Our starting design is a 70-residue minibinder, two helices joined by a loop, lying across a MADF domain-containing protein from Coccinellidae, the ladybirds. The target sequence may be just one domain of that protein.

The target: MELNGKQVLVLIDLYQERRLLWDSSDSQHKLKNQRHDSLTEIAVSFEVDKNEIERKWKNFTSHFWREKKKEAETKRTWSGADEPYVSKWFAYQPINFLGDKNKPSKTQDSTKRK

The starting binder: HNEEEEEEREEFIRELIDLIAFYTQMLKEMRELIDILLSAGEYQEAAEIQQMYNSQKSYVDELKEELAAQ

The predicted pose of the binder on its target:
């Protein structure tokens, strides 16, 4: 039931690979069977119940948004010259894709540079 | 045979309620973040969070419709 730090990072990585689980704009996000299968794959990797995996993820998600707000608060008070809030949560950077989707520029494949 | 089907339906309803509650709280956190970012002049980041908020709210609204259909 408890995950060590490496296991937490692995869990985050597995979720990141499965965009449908965290990106509400993903076309598969609403597909119950696809979500179930994806969560089951993660749960098998950890040899734990999928409900426990979801519980862990919900806690990480809530923690992330709270840290994100703390970070943004320093931007509001002091622009640029200030001591920024730096999260002490070791998973904050690994899970940051929740708030910065890192939307790759989708270069149109039909427009290749030569 | 009604008993097993009724238990499955009740479990589904409970999971749906829990999921709606979680995403509703998440939307609240995102709205607060958007307000902070706007106050900080971080308009591009605020717009990105707003897009995520809109997508998440659409999903929550669909979950609520599904719950109401039970």
């Amino acid at each position: 039931m408890e995950l060590n730090g490496k296991q937490v990072l692995v869990l985050i990585d597995l979720y990141q690979e499965r965009r449908l689980l965290w990106d509400s704009s993903d076309s598969q996000h609403k597909l119950k069977n696809q979500r179930h299968d994806s969560l089951t794959e993660i749960a098998v990797s950890f040899e734990v119940d999928k409900n426990e995996i979801e519980r862990k993820w919900k806690n990480f998600t809530s923690h992330f948004w709270r840290e994100k707000k703390k970070e943004a608060e320093t931007k509001r008070t002091w622009s640029g010259a200030d001591e920024p809030y730096v999260s002490k949560w070791f998973a904050y950077q690994p899970i940051n894709f929740l708030g910065d989707k890192n939307k790759p520029s989708k270069t149109q494949d039909s427009t290749k540079r030569k | 045979h009604n008993e097993e089907e009724e238990e499955e339906r009740e479990e589904f309803i409970r999971e749906l309620i829990d999921l709606i509650a979680f995403y509703t709280q998440m939307l609240k956190e995102m709205r607060e973040l958007i307000d902070i970012l706007l106050s900080a002049g971080e308009y591009q980041e605020a717009a990105e969070i707003q897009q995520m908020y809109n997508s998440q709210k659409s999903y929550v609204d669909e979950l609520k419709e599904e719950l109401a259909a039970q």

I'll refer to binder residues by position, so labels such as W65 always belong to the target. The first helix runs along a target helix from K58 to R76, and binder positions 26, 30, 33 and 49 gather around W65. The second helix reaches the loops around S24, H29 and K101, while several binder glutamates pair with target lysines. All structures here are predictions, and every effect comes from comparing computed interfaces, with nothing measured.

We begin with M to W at position 30, where methionine rests against W65. Relative to the start, this is likely very detrimental to binding. Tryptophan still touches W65, but position 26 loses W65 and position 52 loses G99, suggesting that the rigid ring crowds its neighbours.

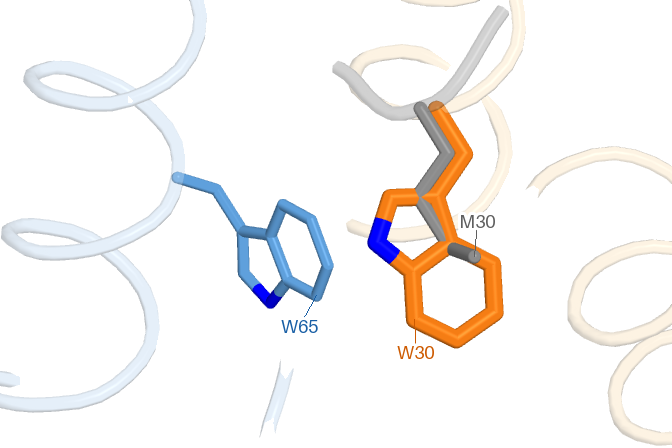
M to W at position 30 beside W65, with the old side chain gray, the new one orange and the target blue. The close-ups each come from a single predicted structure, whose polar contacts are dashed; the description keeps to bonds found in a majority of the models.

Next is L to F at position 33, where leucine nestles among W65, K68 and K69. Upon this substitution, the complex is predicted to form less readily. The binder sits differently, with phenylalanine against N4, perhaps because the ring fits the original site poorly.

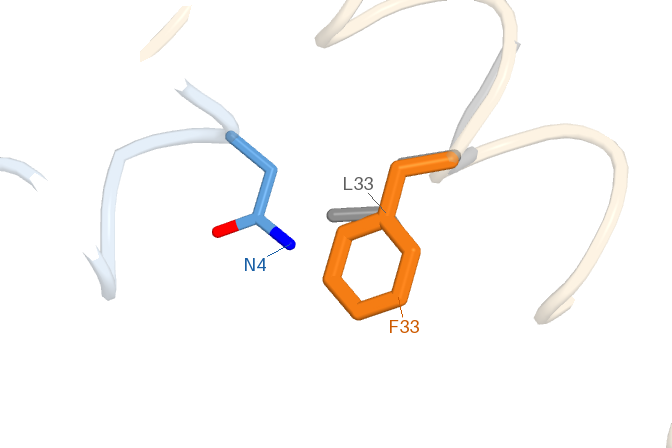
L to F at position 33 with N4, the old binder overlaid on the new pose.

Now take I to L at position 36, which touches K69, A72 and R76. This variant is modelled as much the weaker binder. Leucine keeps K69 and A72 but trades R76 for E73. The two side chains are isomers, so shape probably matters here.

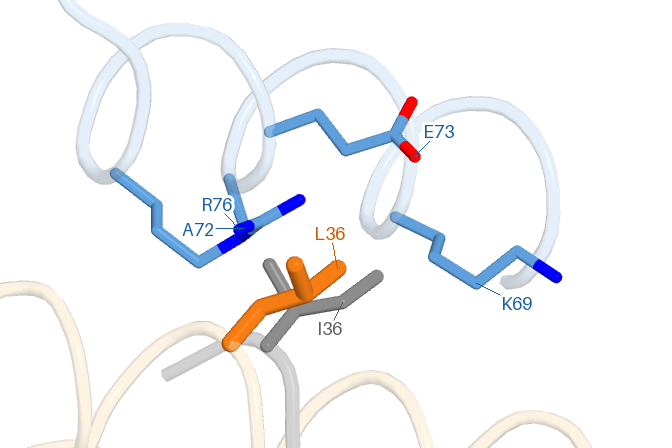
I to L at position 36, with K69, A72, E73 and R76.

The next design combines F to Q at position 22, M to V at 26 and L to W at 33. The phenylalanine lies against K58 and T61, and the other two meet W65. Under these substitutions, the predicted interaction is strongly disfavoured. No reliable placement emerges, and we cannot blame any one change.

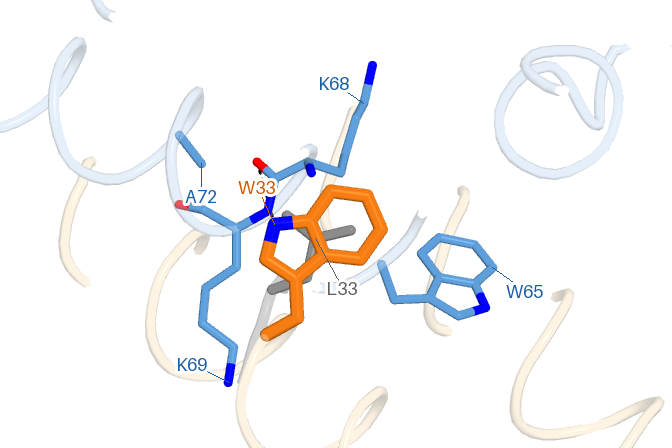
L to W at position 33, with W65, K68, K69 and A72.

Consider E to K at position 32, S to Q at 55 and E to Y at 62. The glutamates pair with K69 and K30 respectively, and the serine touches S24 and S25. Predicted recognition is far poorer than in the current lead, still our starting design. The placement is uncertain, though taking acids away from lysines is a plausible cost.

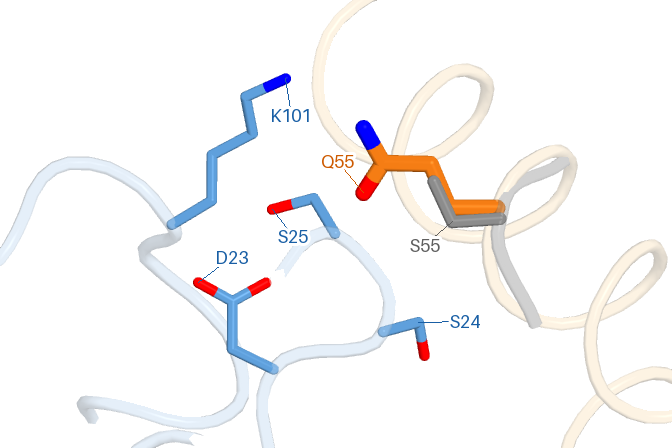
S to Q at position 55, with D23, S24, S25 and K101.

Back at the isoleucine beside K69, A72 and R76, we try I to Q at position 36. The modelled grip is looser than before. The pose changes and glutamine finds no lasting partner, consistent with a site that prefers a particular nonpolar shape.

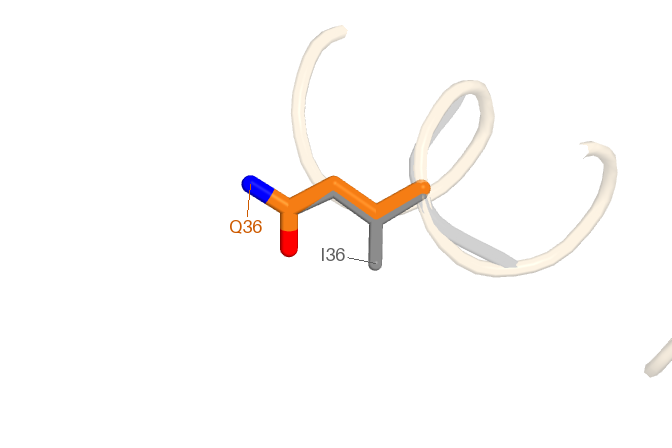
I to Q at position 36, the old binder overlaid on the new pose.

Then comes E to H at position 48, where glutamate has no consistent target contact. This is likely beneficial for binding, and it becomes the current lead. Histidine leans against D100 and hydrogen-bonds to the K101 backbone, although position 66 loses its salt bridge to K32. Engaging this loop, while removing a negative charge near D100, may explain the gain.

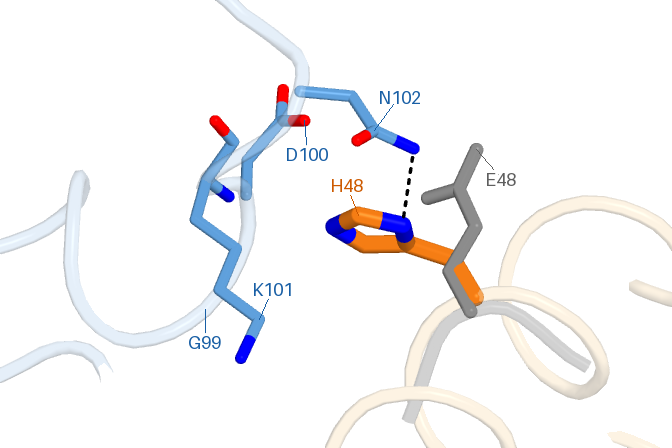
E to H at position 48, with G99, D100, K101 and N102.

Next is A to N at position 40, where alanine tucks against K75 and R76. Upon this substitution, the complex is predicted to form far less readily. Asparagine hydrogen-bonds to the backbone of A72 and R76, but position 37 loses A72, and the K75 salt bridge passes from position 45 to 42. The new bonds apparently fail to repay that disturbance.

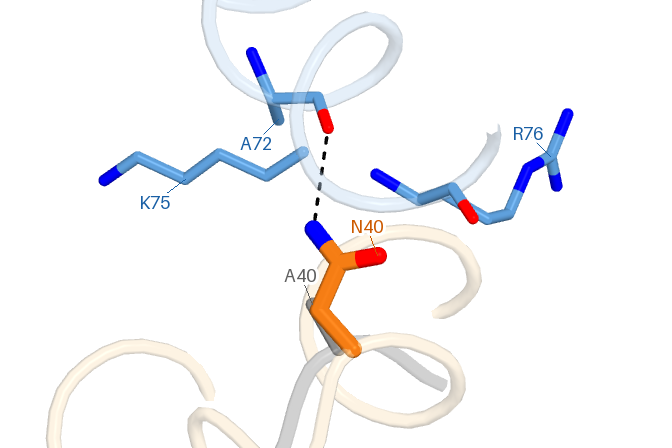
A to N at position 40, with A72, K75 and R76.

Another design joins A to N at position 40 with E to M at 29 and M to I at 52. The glutamate began paired with K69, and the methionine against G99 and K101. Built from the current lead, this is expected to be much the weaker binder. It has no dependable pose, and since the asparagine is costly alone, we learn little about the others.

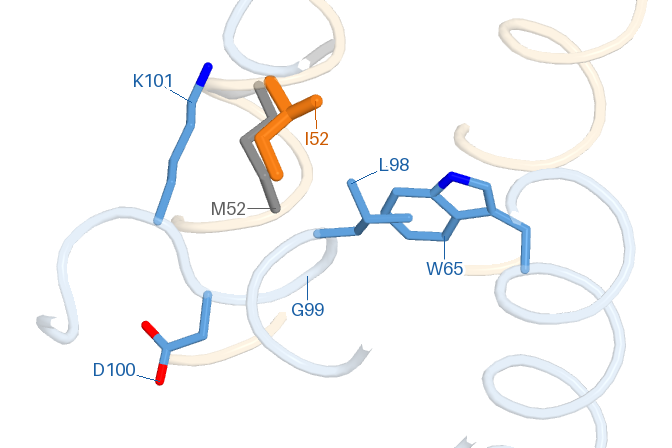
M to I at position 52, overlaid on the earlier pose, with W65 and L98 through K101.

In the binder's loop, we try E to D at position 42, which rests against K75. Under this substitution, the computed interaction is strongly disfavoured. Aspartate forms a salt bridge with K75 and position 48 gains a bond to the G99 backbone, but position 45 loses K75. Seeing that exchange again suggests that K75 is better served from position 45.

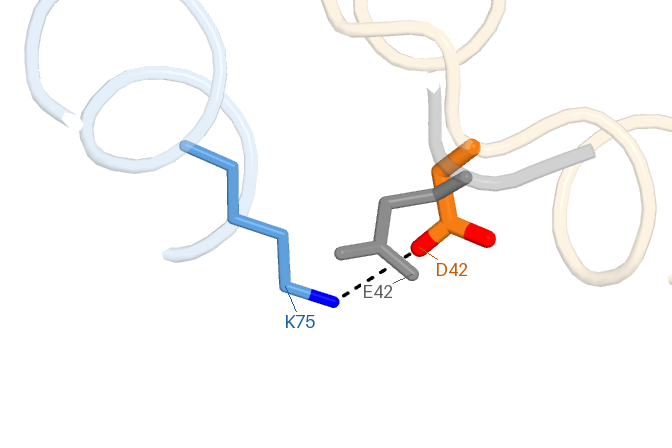
E to D at position 42, with K75.

Now consider F to Y at position 12, L to I at 33 and Q to L at 56. The phenylalanine only grazes K32, the leucine meets W65, K68 and K69, and the glutamine has a backbone hydrogen bond with S24. Predicted recognition improves over the current lead, so all three carry forward. Tyrosine settles against K32, isoleucine keeps the same partners, and the new leucine retains the bond while resting against S24. Meanwhile, position 29 loses its K69 salt bridge and the glutamate at 45 comes near the like-charged E71. Closer packing may be responsible, but no single substitution can take the credit.

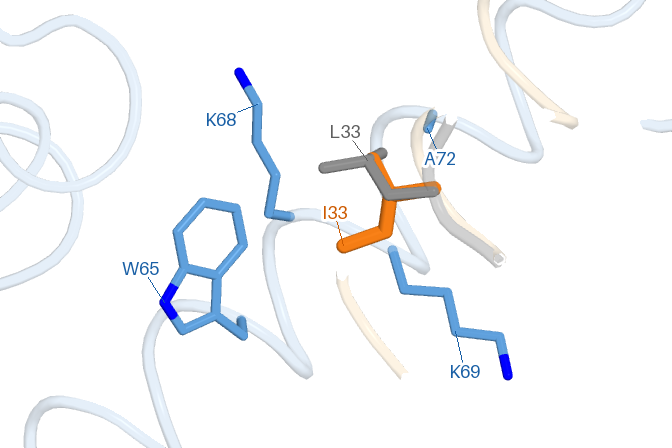
L to I at position 33, with W65, K68, K69 and A72.

We follow with E to N at position 29, E to Q at 45 and Y to W at 59. Position 29 brushes W65, R66 and K69, position 45 pairs with K68 and K75, and the tyrosine lies against H29 and K30. The modelled grip is far looser than before. The binder shifts, taking asparagine toward Y15 and R35 and tryptophan to Q93, P94 and F97, while glutamine has no stable partner. The lost salt bridges may contribute.

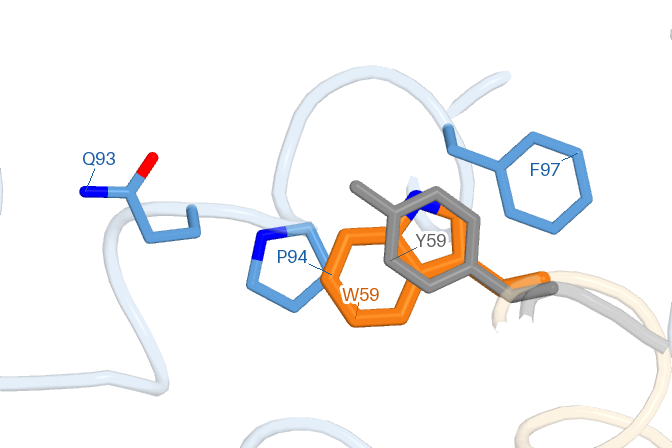
Y to W at position 59 with Q93, P94 and F97, the old binder overlaid on the new pose.

Next is R to K at position 31, which makes no persistent target contact. This is likely about neutral for binding, and the current lead stays. Lysine preserves the charge and also leaves the target alone.

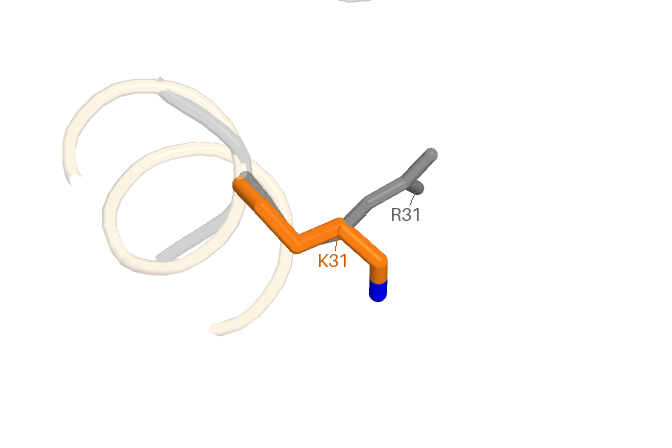
R to K at position 31.

Its neighbour forms a salt bridge with K69, and there we try E to V at position 32. Upon this substitution, the complex is predicted to form much less readily. Valine holds no steady contact, pointing to the lost charge pair as the cost.

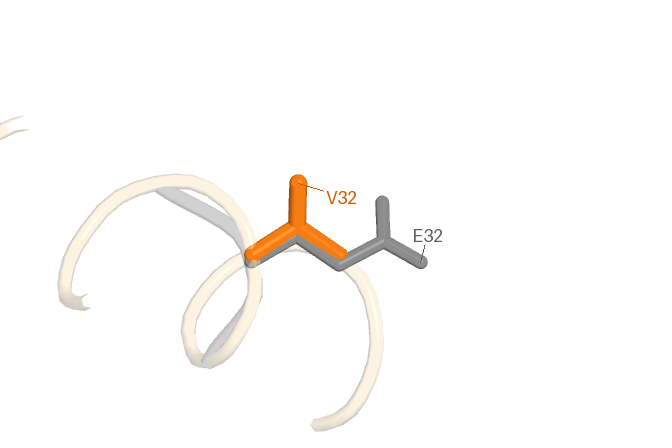
E to V at position 32, the old binder overlaid on the new pose.

Now take S to K at position 55, beside S25. This variant is expected to be the weaker binder. Lysine still touches S25, so the contacts do not explain the drop, though added positive charge may suit this lysine-rich target poorly.

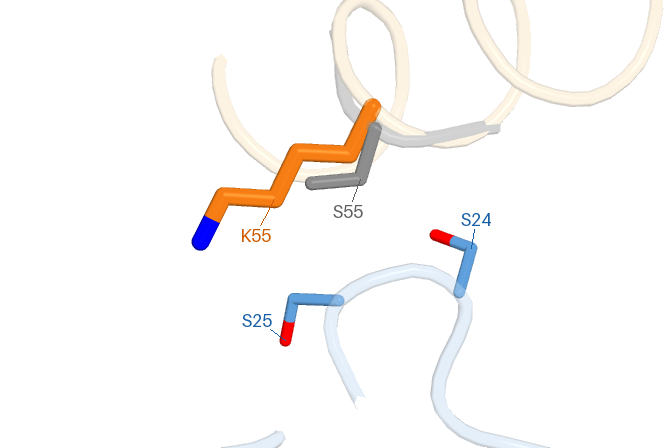
S to K at position 55, with S24 and S25.

We turn to Y to E at position 23, where tyrosine just skims H29 and R35. Under this substitution, the predicted interaction is favoured, giving a new current lead. Glutamate makes no lasting contact, while position 26 moves from W65 to S62. Longer-range attraction to R35 is possible, but the contacts leave the reason open.

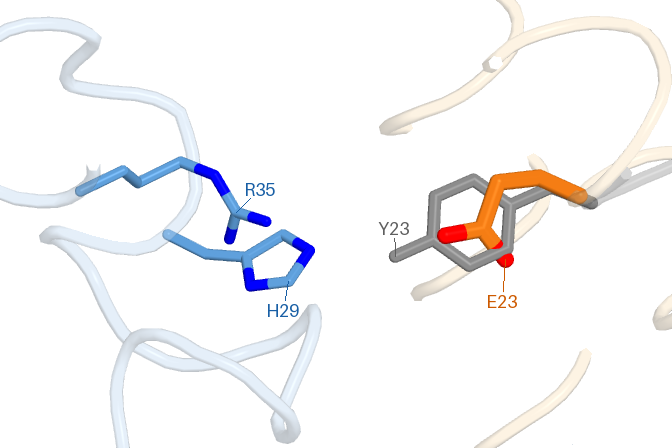
Y to E at position 23, with H29 and R35.

Returning to the partner of K69, we try E to D at position 32. Predicted recognition is about equal to that of the current lead, which keeps its glutamate. Aspartate preserves the salt bridge and lies against K69. Taken with the valine result, this suggests that charge matters more than length.

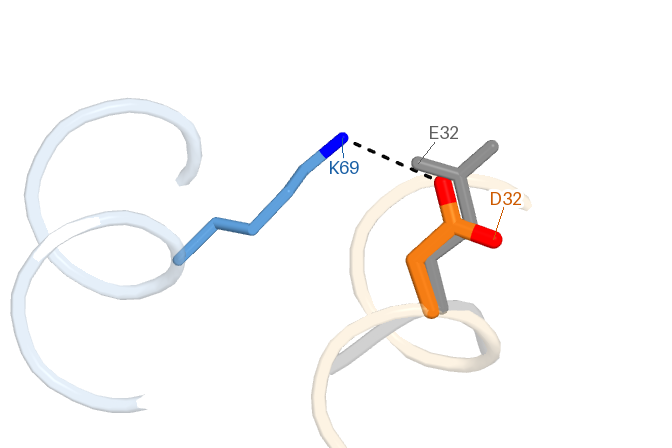
E to D at position 32, with K69.

Next come F to W at position 22, I to A at 36 and Y to H at 59. These residues touch, in turn, K58 and T61, the stretch from K69 to R76, and H29 and K30. The modelled grip is much looser than before. Tryptophan adds S62, but alanine loses K69 and R76, and histidine loses K30. Shrinking those two side chains may outweigh the addition, though the effects cannot be separated.

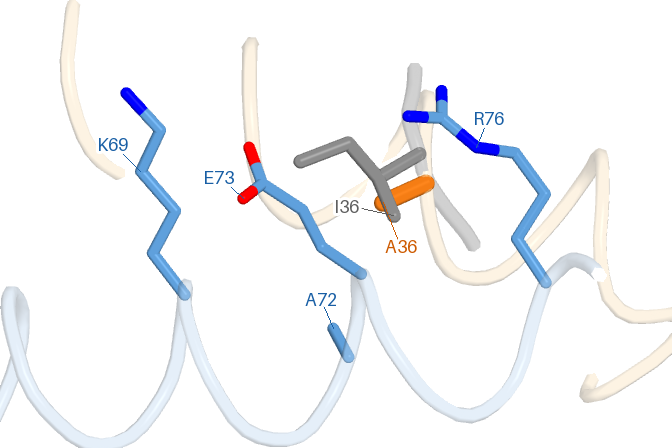
I to A at position 36, with K69, A72, E73 and R76.

Now consider Y to R at position 59, again beside H29 and K30. This is likely detrimental to binding. Arginine hydrogen-bonds to H29 and reaches S24, and new contacts appear elsewhere, including a salt bridge from position 15 to K50. But K30 is released, and position 55 loses S24 and S25. Tyrosine's uncharged ring probably suits the space beside K30 better.

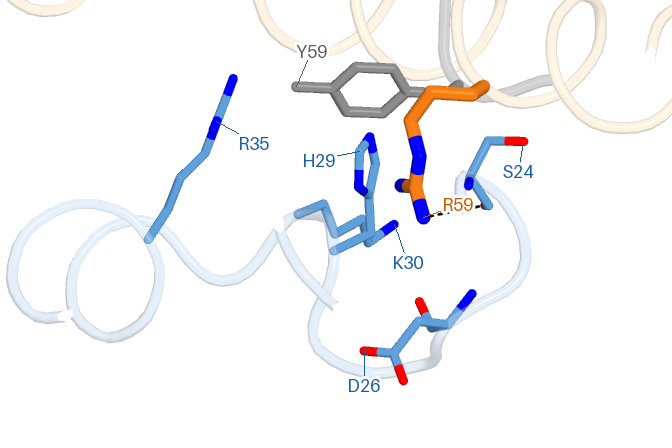
Y to R at position 59, with S24, D26, H29, K30 and R35.

The best design overall therefore carries F to Y at position 12, Y to E at 23, L to I at 33, E to H at 48 and Q to L at 56.

Its sequence: HNEEEEEEREEYIRELIDLIAFETQMLKEMREIIDILLSAGEYQEAAHIQQMYNSLKSYVDELKEELAAQ

It is predicted to bind far better than the start, with a confidently modelled interface. In that model, the tyrosine at 12 hydrogen-bonds to K32 and position 66 pairs with K32 again, while the histidine at 48 no longer shows its loop contacts.

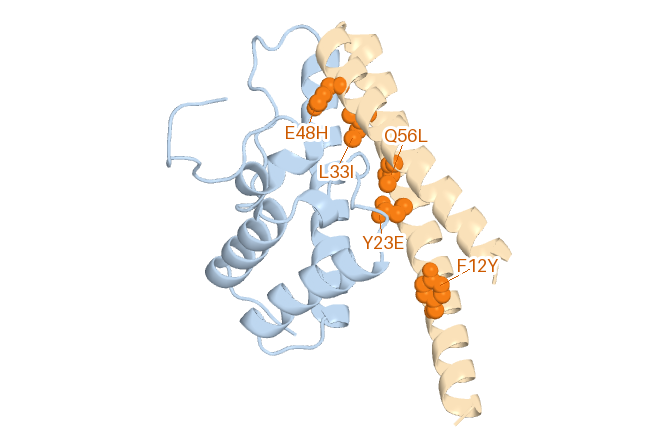
The final complex, with the target pale blue, the binder pale orange and the substituted side chains as orange spheres.

So what does this target want? The predictions favor closely fitted nonpolar side chains along its W65 helix: methionine at binder position 30, isoleucine or leucine at 33, isoleucine at 36 and a small alanine at 40. Around them, they favor acids facing lysines, with either acid at 32 for K69, glutamate at 45 for K68 and K75, and glutamate rather than aspartate at 42. On the second helix, they favor histidine at 48, serine at 55 and tyrosine at 59, and on the first, glutamate over tyrosine at 23. They argue against bulky rings at 30 and 33, amides at 36 and 40, positive charges at 55 and 59, and new polar bonds that come at the expense of neighbouring contacts.